# A nanobody against the helical face of a DUF2225 protein

An exposed tryptophan stands out on the helical site of this target, a DUF2225 domain-containing protein from Oxalobacteraceae.

Target sequence: MNVERADKFMKILTKSLLLVVLALGGSIQAYAQDDSWGSLNSKAVAQSQQGQFTAAIATEKTALQVLQGTAAPLPLDMAAIMSNLAWLYSTQKQYTEAELFLQRALAIKEKVLGKDNKDVANTLSQLALVYRQNADSMEKRAATILASKSH

Starting nanobody (VHH): EVQLVESGGRLVRTGGSLRLSCAASGFTLSDYSTGWFRQAPGKEREVVAAISASGSNTWHADFVKGRFTISRDNAKNTVYLQMNSLKPEDTAVYYCAAVGGEAIPLFEELWAYWGQGTQVTVSS

Modelled complex:
């Protein structure tokens, strides 16, 4: 039974790629994949679905740092993480951070997908929403200050 | 130009199995994260499962974990949802969604492309 591991799979059974050598020299990849930026993004999905938005921000920021450290990070991968971070910051009412990440994601998507692309339109709608949320937040803060003044 | 078309929804009995398919045209799914959503009557749409563009990362909602499995076949430009041990509460319209990049979106609003949906009905 040959085990030319190379894979993407192959532990035991079967599939499209290759297999592993027993002696040694290959056990490290399995552990490192648990800390990949893709695995961190999946963890942030779970955290967000459980309402753990502060943890999801920390996890997705780490995913971005890991992605940026790879040899050839794909622009759409960076834009996707930046879009996630923008929405997470919006859930925490951190609209300045949300805006910055959406602007970066928009620039990438326009360059890669073209200005007429549906995902660019979706990103513009999200950015417009964040602008309105930020304006509403500023208005509420101003109103609170004015209401608190007795002089 | 860019389209996602779901198929395979039908009536099945409790405990049955069903596989949904989502065929993509106008783009190559290997560059896109994809997911399955469902919307039951009178309920908000909810994410069921997602798979990254490379296929190396998957996520399943707790309410379907162990029963549903997302997968993809890049040669056929198709993503699948295998549904086992079906319950009446799984009755819903199921939607396929996609967005460019390997990262799985954390929020429904971030998914750019949507199919028309396919009805799944699970009878008692």
């Amino acid at each position: 039974m040959n085990v030319e591991r190379a894979d993407k799979f192959m532990k035991i059974l079967t599939k499209s790629l290759l297999l592993v050598v027993l002696a040694l020299g290959g056990s490290i990849q399995a552990y490192a994949q648990d800390d990949s930026w893709g695995s961190l993004n999946s963890k942030a999905v779970a955290q967000s679905q459980q309402g753990q938005f502060t943890a999801a921000i920390a996890t997705e920021k780490t995913a971005l740092q890991v992605l940026q450290g790879t040899a050839a990070p794909l622009p759409l991968d960076m834009a996707a993480i930046m879009s996630n971070l923008a929405w997470l910051y919006s859930t925490q009412k951190q609209y300045t951070e949300a805006e910055l990440f959406l602007q970066r994601a928009l620039a990438i998507k326009e360059k890669v997908l073209g200005k007429d692309n549906k995902d660019v339109a979706n990103t513009l709608s999200q950015l417009a929403l964040v602008y309105r949320q930020n304006a509403d937040s500023m208005e509420k803060r101003a109103a609170t200050i004015l209401a608190s003044k007795s002089h | 130009e860019v389209q996602l078309v779901e198929s395979g929804g039908r009536l099945v009995r409790t405990g049955g199995s069903l596989r949904l398919s989502c065929a993509a045209s106008g783009f190559t799914l290997s560059d896109y994260s994809t997911g399955w959503f469902r919307q039951a009557p009178g309920k908000e749409r909810e994410v069921v499962a997602a798979i990254s563009a490379s296929g190396s990362n998957t996520w399943h909602a707790d309410f379907v974990k162990g029963r549903f499995t997302i997968s993809r076949d890049n040669a056929k430009n198709t993503v699948y949802l295998q549904m086992n041990s079906l319950k009446p509460e799984d009755t819903a319209v199921y939607y396929c969604a996609a967005v460019g990049g390997e990262a799985i979106p954390l929020f429904e609003e971030l998914w750019a492309y949507w199919g028309q949906g396919t009805q799944v009905t699970v009878s008692s």

All structures here are predicted, and every binding outcome is computed from them rather than measured. Numbering is sequential along each chain and follows no antibody scheme.

That tryptophan, W87, initially meets L110, E109 and F107 of the binder's CDR3, a loop that reaches from target W37 across to K118. CDR2 covers the target helix from G38 to Q49. Each variant is built on the baseline, the best design so far.

## The centre of CDR3

Judged against the baseline, L106R/F107P has a far looser predicted hold on the target. Binder L106 originally nestles among target A44, V45 and L88, while F107 lies against F53, W87, L88 and T91. The variant cannot be placed reliably. Burying a charge and constraining the loop with proline are both plausible costs.

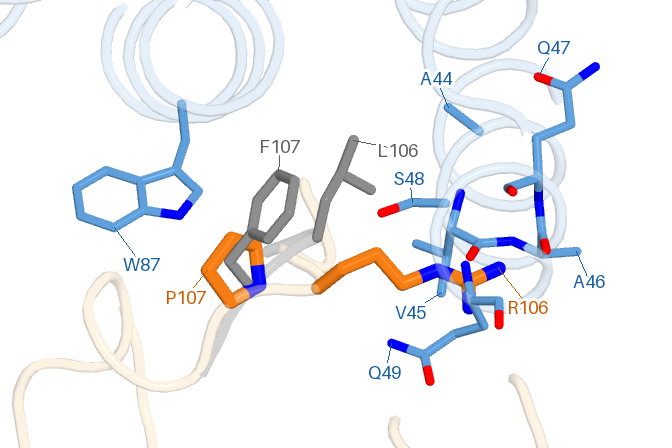
L106R/F107P laid onto the earlier pose, with old side chains gray, new ones orange and target residues, including V45, S48 and W87, blue. Throughout, dashed lines are the polar contacts of just the one model drawn; the text goes by what most predictions agree on, which may be fewer bonds.

My guess from the prediction is that A103H greatly weakens binding. The alanine touches target A80. Histidine also reaches W37 and I81 and hydrogen-bonds to N41, E60 and N84, but binder I104 loses its backbone bond to target N84. The ring probably displaces the loop, at a cost the added contacts cannot repay.

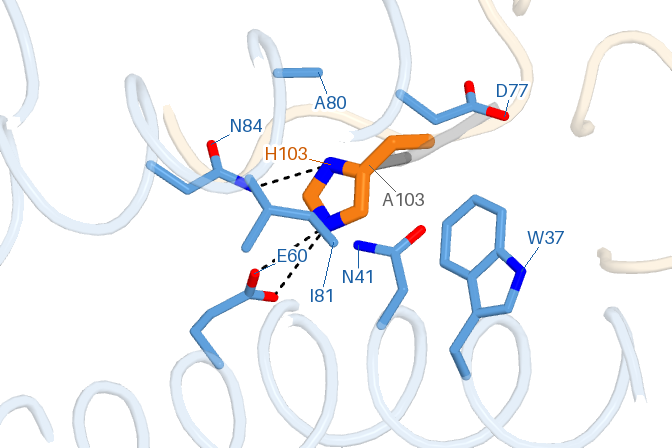
A103H among target W37, N41, E60, A80 and N84.

With A103H/L106N, binding is expected to drop far below the baseline. No dependable arrangement emerges to replace the contacts with target A80 and the V45 and L88 patch. Asparagine seems poorly suited to that nonpolar surface, but A103H is already damaging alone.

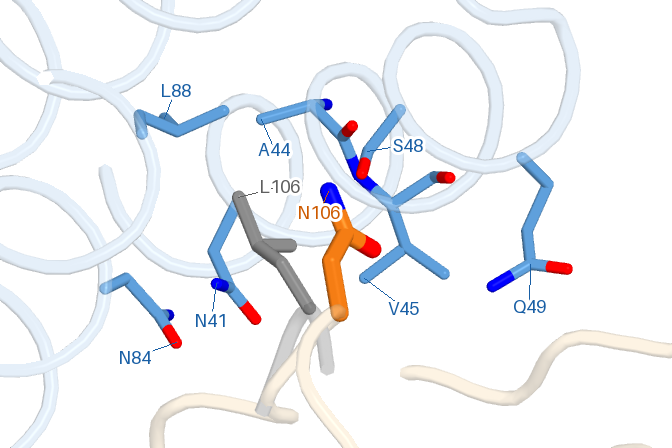
L106N laid onto the earlier pose, near target V45, N84 and L88.

## The CDR2 edge and the flanks of CDR3

According to the prediction, N57T/E109Q binds about as well as the baseline. In CDR2, asparagine rests on target G38, whereas threonine only grazes G38 and S42. Binder Q109 keeps the glutamate's contact with target W87 and its backbone bonds to N122 and Q126, suggesting that the charge matters little. The starting design remains the baseline.

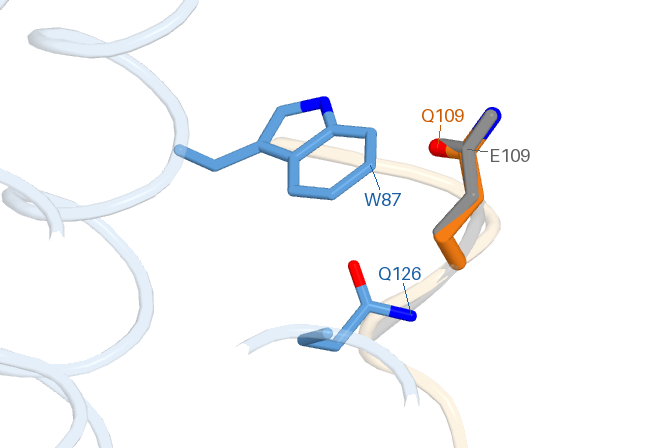
E109Q beside target W87 and Q126.

Should the binder carry A53S/L110D, its predicted affinity rises, and this pair is carried forward. Position 53 in CDR2 makes no lasting target contact either way. Binder 110 trades leucine's contacts with target S83, N84 and W87 for a hydrogen bond to Q126. Binder A103 gains a backbone bond to target D77 and L106 reaches W87, while F107 leaves L88 and T91 and E109 leaves W87. A polar residue at 110 may let the loop settle better, though neither mutation is tested alone.

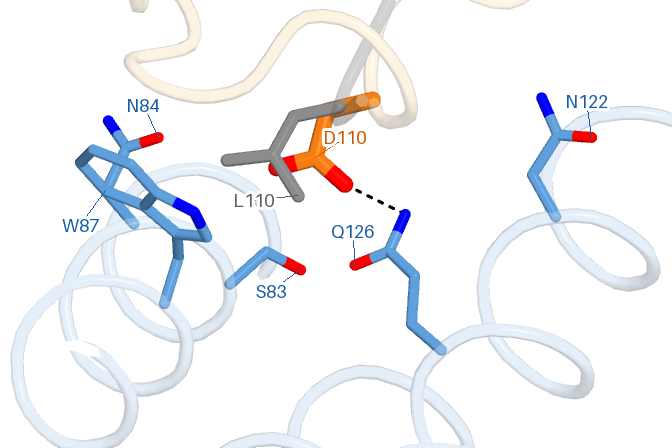
L110D near target S83, N84, W87 and Q126.

Against this baseline, the modelled hold of V99I/G100R is firmer, and both mutations are kept. Near the start of CDR3, isoleucine skims target D119 much as valine does. Arginine reaches target L76 from a position where glycine has no stable contact. Its long chain can cover the leucine, and its charge may suit nearby target D77, but a contribution from V99I cannot be excluded.

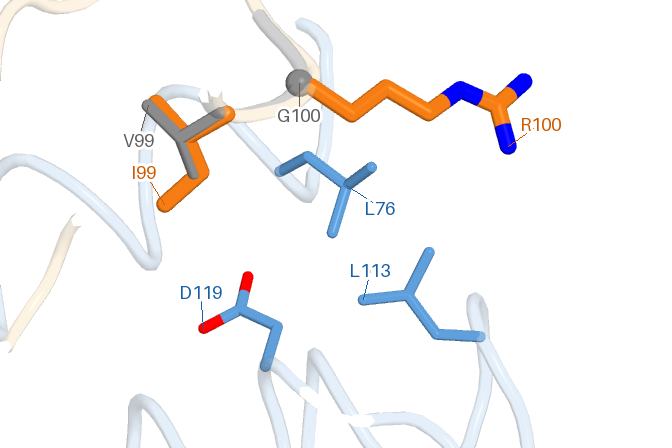
V99I/G100R with target L76, L113 and D119.

My reading of the prediction is that D110Q strengthens binding, so it joins the baseline. The side chain's hydrogen bond moves from target Q126 to D119. Binder W111 gains a backbone bond to target N122, and A112 swaps its backbone bond to target K118 for close packing. A neutral amide probably sits more comfortably near D119 than another carboxylate does.

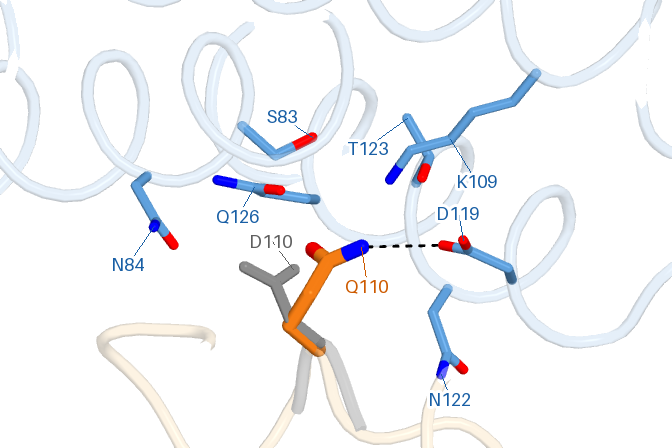
D110Q among target D119, N122 and Q126.

## CDR3 along target N41, N84 and W87

Once I104Q/W111Y is introduced, binding is expected to decrease. Binder 104 still touches target V45 and bonds through its backbone to N41 and N84, and 111 keeps its backbone bond to N122. Elsewhere, binder N57 and E109 lose bonds to target S39 and N122, while L106 gains one to Q49. Glutamine may be a poorer partner for valine, but the contacts do not single out either mutation.

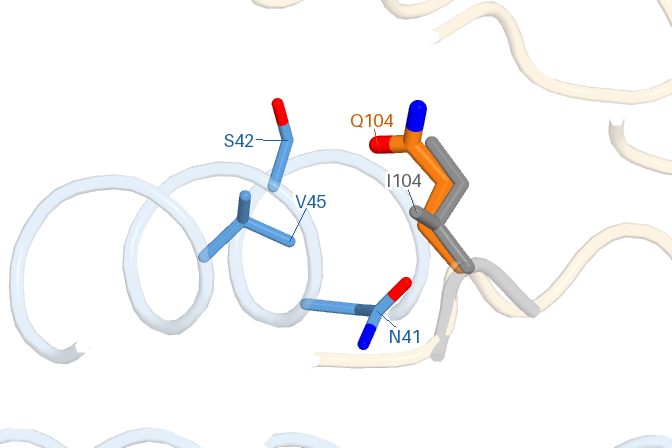
I104Q beside target N41, S42 and V45.

The prediction has R100E/I104R binding far worse than the baseline. The original residues lie against target L76 and V45, respectively, and the variant finds no trustworthy placement. An acid near target D77 and a bulky cation against V45 could each be responsible.

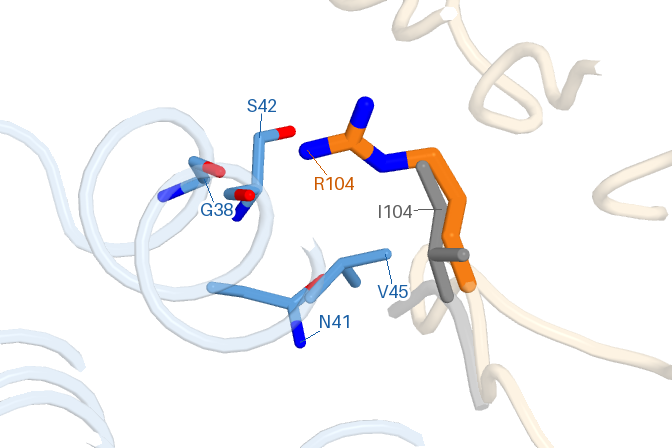
I104R laid onto the earlier pose, near target G38, N41 and V45.

If the binder carries A103F, its computed affinity falls sharply. In this baseline, alanine touches target W37 and bonds through its backbone to D77. Phenylalanine spreads over W37, N41, A80 and I81 but gives up that bond. As with histidine, the backbone bond from binder I104 to target N84 disappears, which suggests there is too little room for a ring.

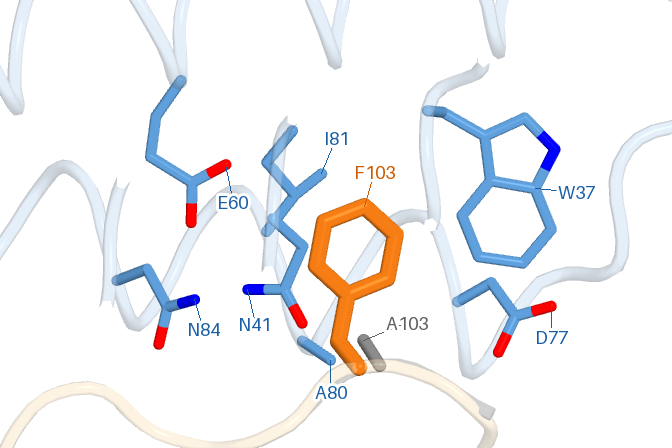
A103F among target W37, N41, D77, A80 and I81.

Compared with the baseline, the predicted grip of L106V/F107H is neither firmer nor looser. Valine misses target A44 but retains leucine's other contacts and adds a backbone bond to Q49. Histidine stays against target W87 without phenylalanine's reach to Q126. A smaller aliphatic residue appears adequate at 106, though the pair is not adopted.

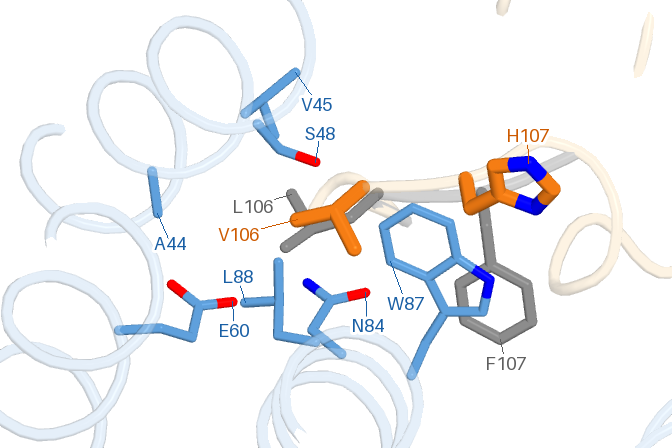
L106V/F107H with target V45, N84, W87 and L88.

I expect F107T to leave binding essentially unchanged. Threonine keeps the contact with target W87 and loses Q126, while binder L106 slips off target A44. Position 107 apparently needs no aromatic ring to sit beside the tryptophan. The baseline retains F107.

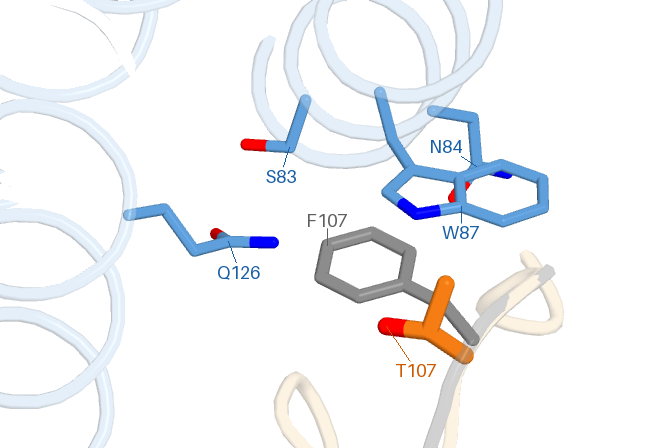
F107T beside target W87 and Q126.

## CDR2 at target G38, and the CDR3 loop

With N57R in place, binding is expected to fall well below the baseline. Asparagine fits against target G38 and hydrogen-bonds to the backbone of S39. Arginine makes no persistent contact, and the binder shifts on the target. Glycine allows a close approach to a helix, which probably suits only shorter side chains here.

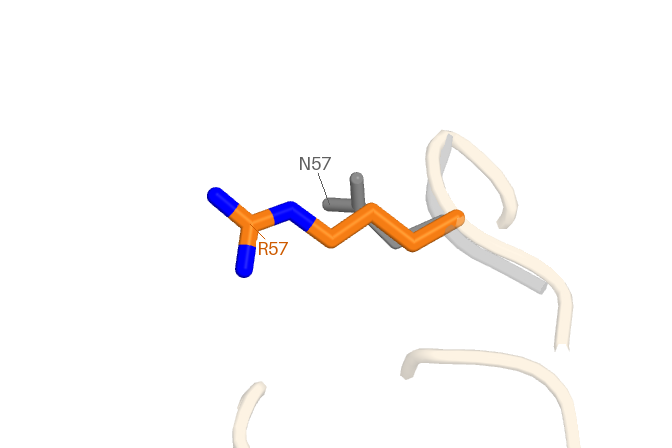
N57R, with the old binder laid onto the new pose.

As modelled, N57D/Q110S binds much like the baseline and is not kept. Aspartate, nearly the same shape as asparagine, preserves the contacts with target G38 and S39. Serine at 110 loses the bond to target D119 and only brushes D119 and N122, so that bond seems dispensable in this pairing.

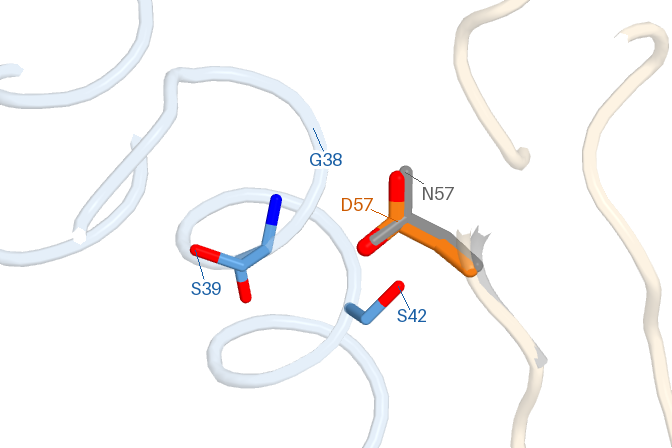
N57D beside target G38, S39 and S42.

Should the binder take on P105H/F107M, its predicted affinity drops steeply. Proline lies lightly on target V45 and N84, whereas histidine engages A80. Methionine keeps target W87 but not Q126, and binder L106 and A112 lose contact with target A44 and K118. Since 107 tolerates threonine and histidine, losing proline's restraint on the loop is the likelier cause, although it is not isolated.

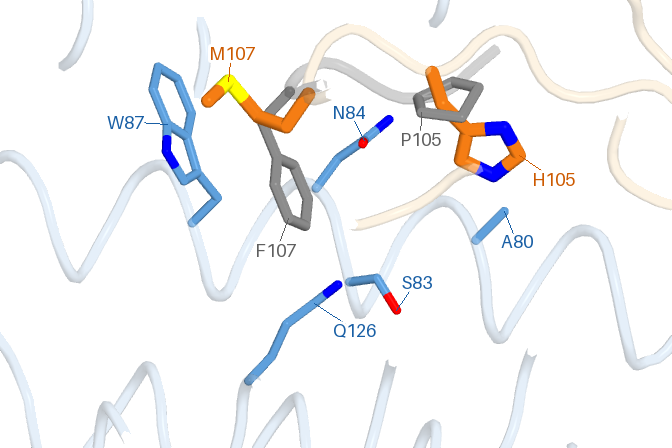
P105H/F107M near target A80, N84 and W87.

Set against the baseline, N57T/R100E has a looser computed hold. Threonine stays on target G38 but loses the S39 bond, and glutamate touches L76 as arginine does. New bonds from binder T58 and D62 to target S42 and Q50 do not compensate. N57T appears harmless in its earlier pairing, which casts suspicion on the charge reversal, although the lost bond may also matter.

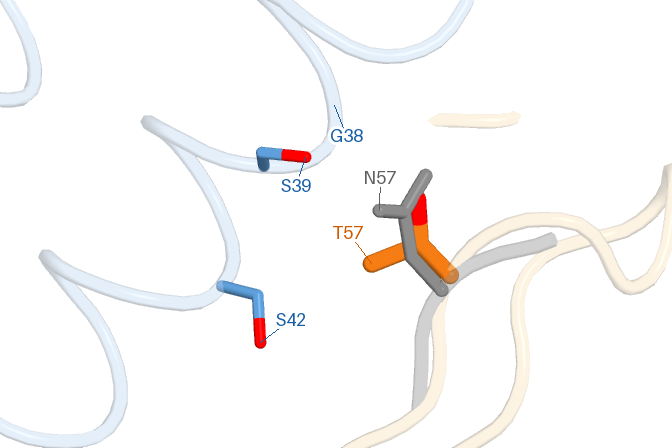
N57T beside target G38, S39 and S42.

## The end of CDR3 at target K118

My expectation is that Y113H leaves binding about level. Tyrosine leans on target K118, while histidine has no consistent partner. This peripheral contact therefore seems to contribute little, and the baseline keeps Y113.

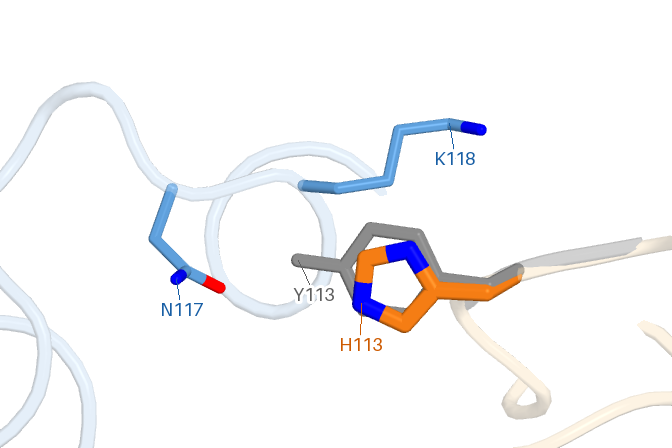
Y113H near target N117 and K118.

## The whole interface

The best design carries A53S/V99I/G100R/L110Q relative to the start. It is predicted to bind far better, with a confidently modelled interface.

Final sequence: EVQLVESGGRLVRTGGSLRLSCAASGFTLSDYSTGWFRQAPGKEREVVAAISSSGSNTWHADFVKGRFTISRDNAKNTVYLQMNSLKPEDTAVYYCAAIRGEAIPLFEEQWAYWGQGTQVTVSS

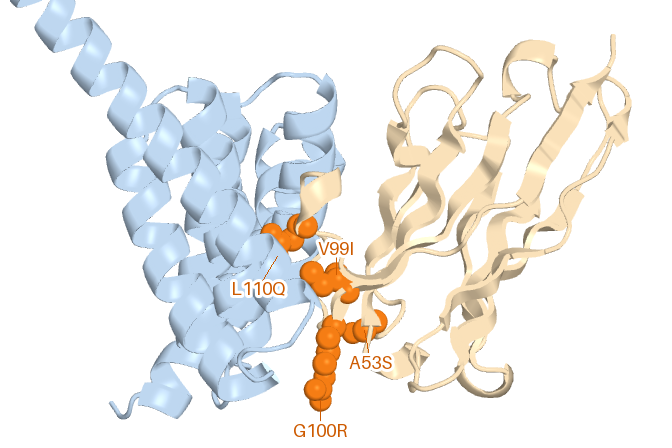
The final complex, with the target pale blue, the binder pale orange and side chains that differ from the start as orange spheres.

The predictions favor a CDR3 whose backbone lies close enough to hydrogen-bond with target N41, D77, N84 and N122. That fit goes with a small alanine at binder 103, a nonpolar isoleucine at 104, probably proline at 105, and leucine or valine at 106 against target V45, W87 and L88. Binder W59 covers target V45, A46 and Q49, and E102 meets W37, but neither is varied.

Around this core, the predictions favor asparagine or aspartate at binder 57, a neutral polar residue at 110 near target D119, and arginine at 100 over target L76, the last supported only by paired mutations. Binder 107 and 113 allow more freedom. The changes to avoid are rings at 103 and arginine at 57 and, on the weaker evidence of pairs, glutamate at 100, polar or charged residues at 104 and 106, and removing proline from 105 or adding it at 107.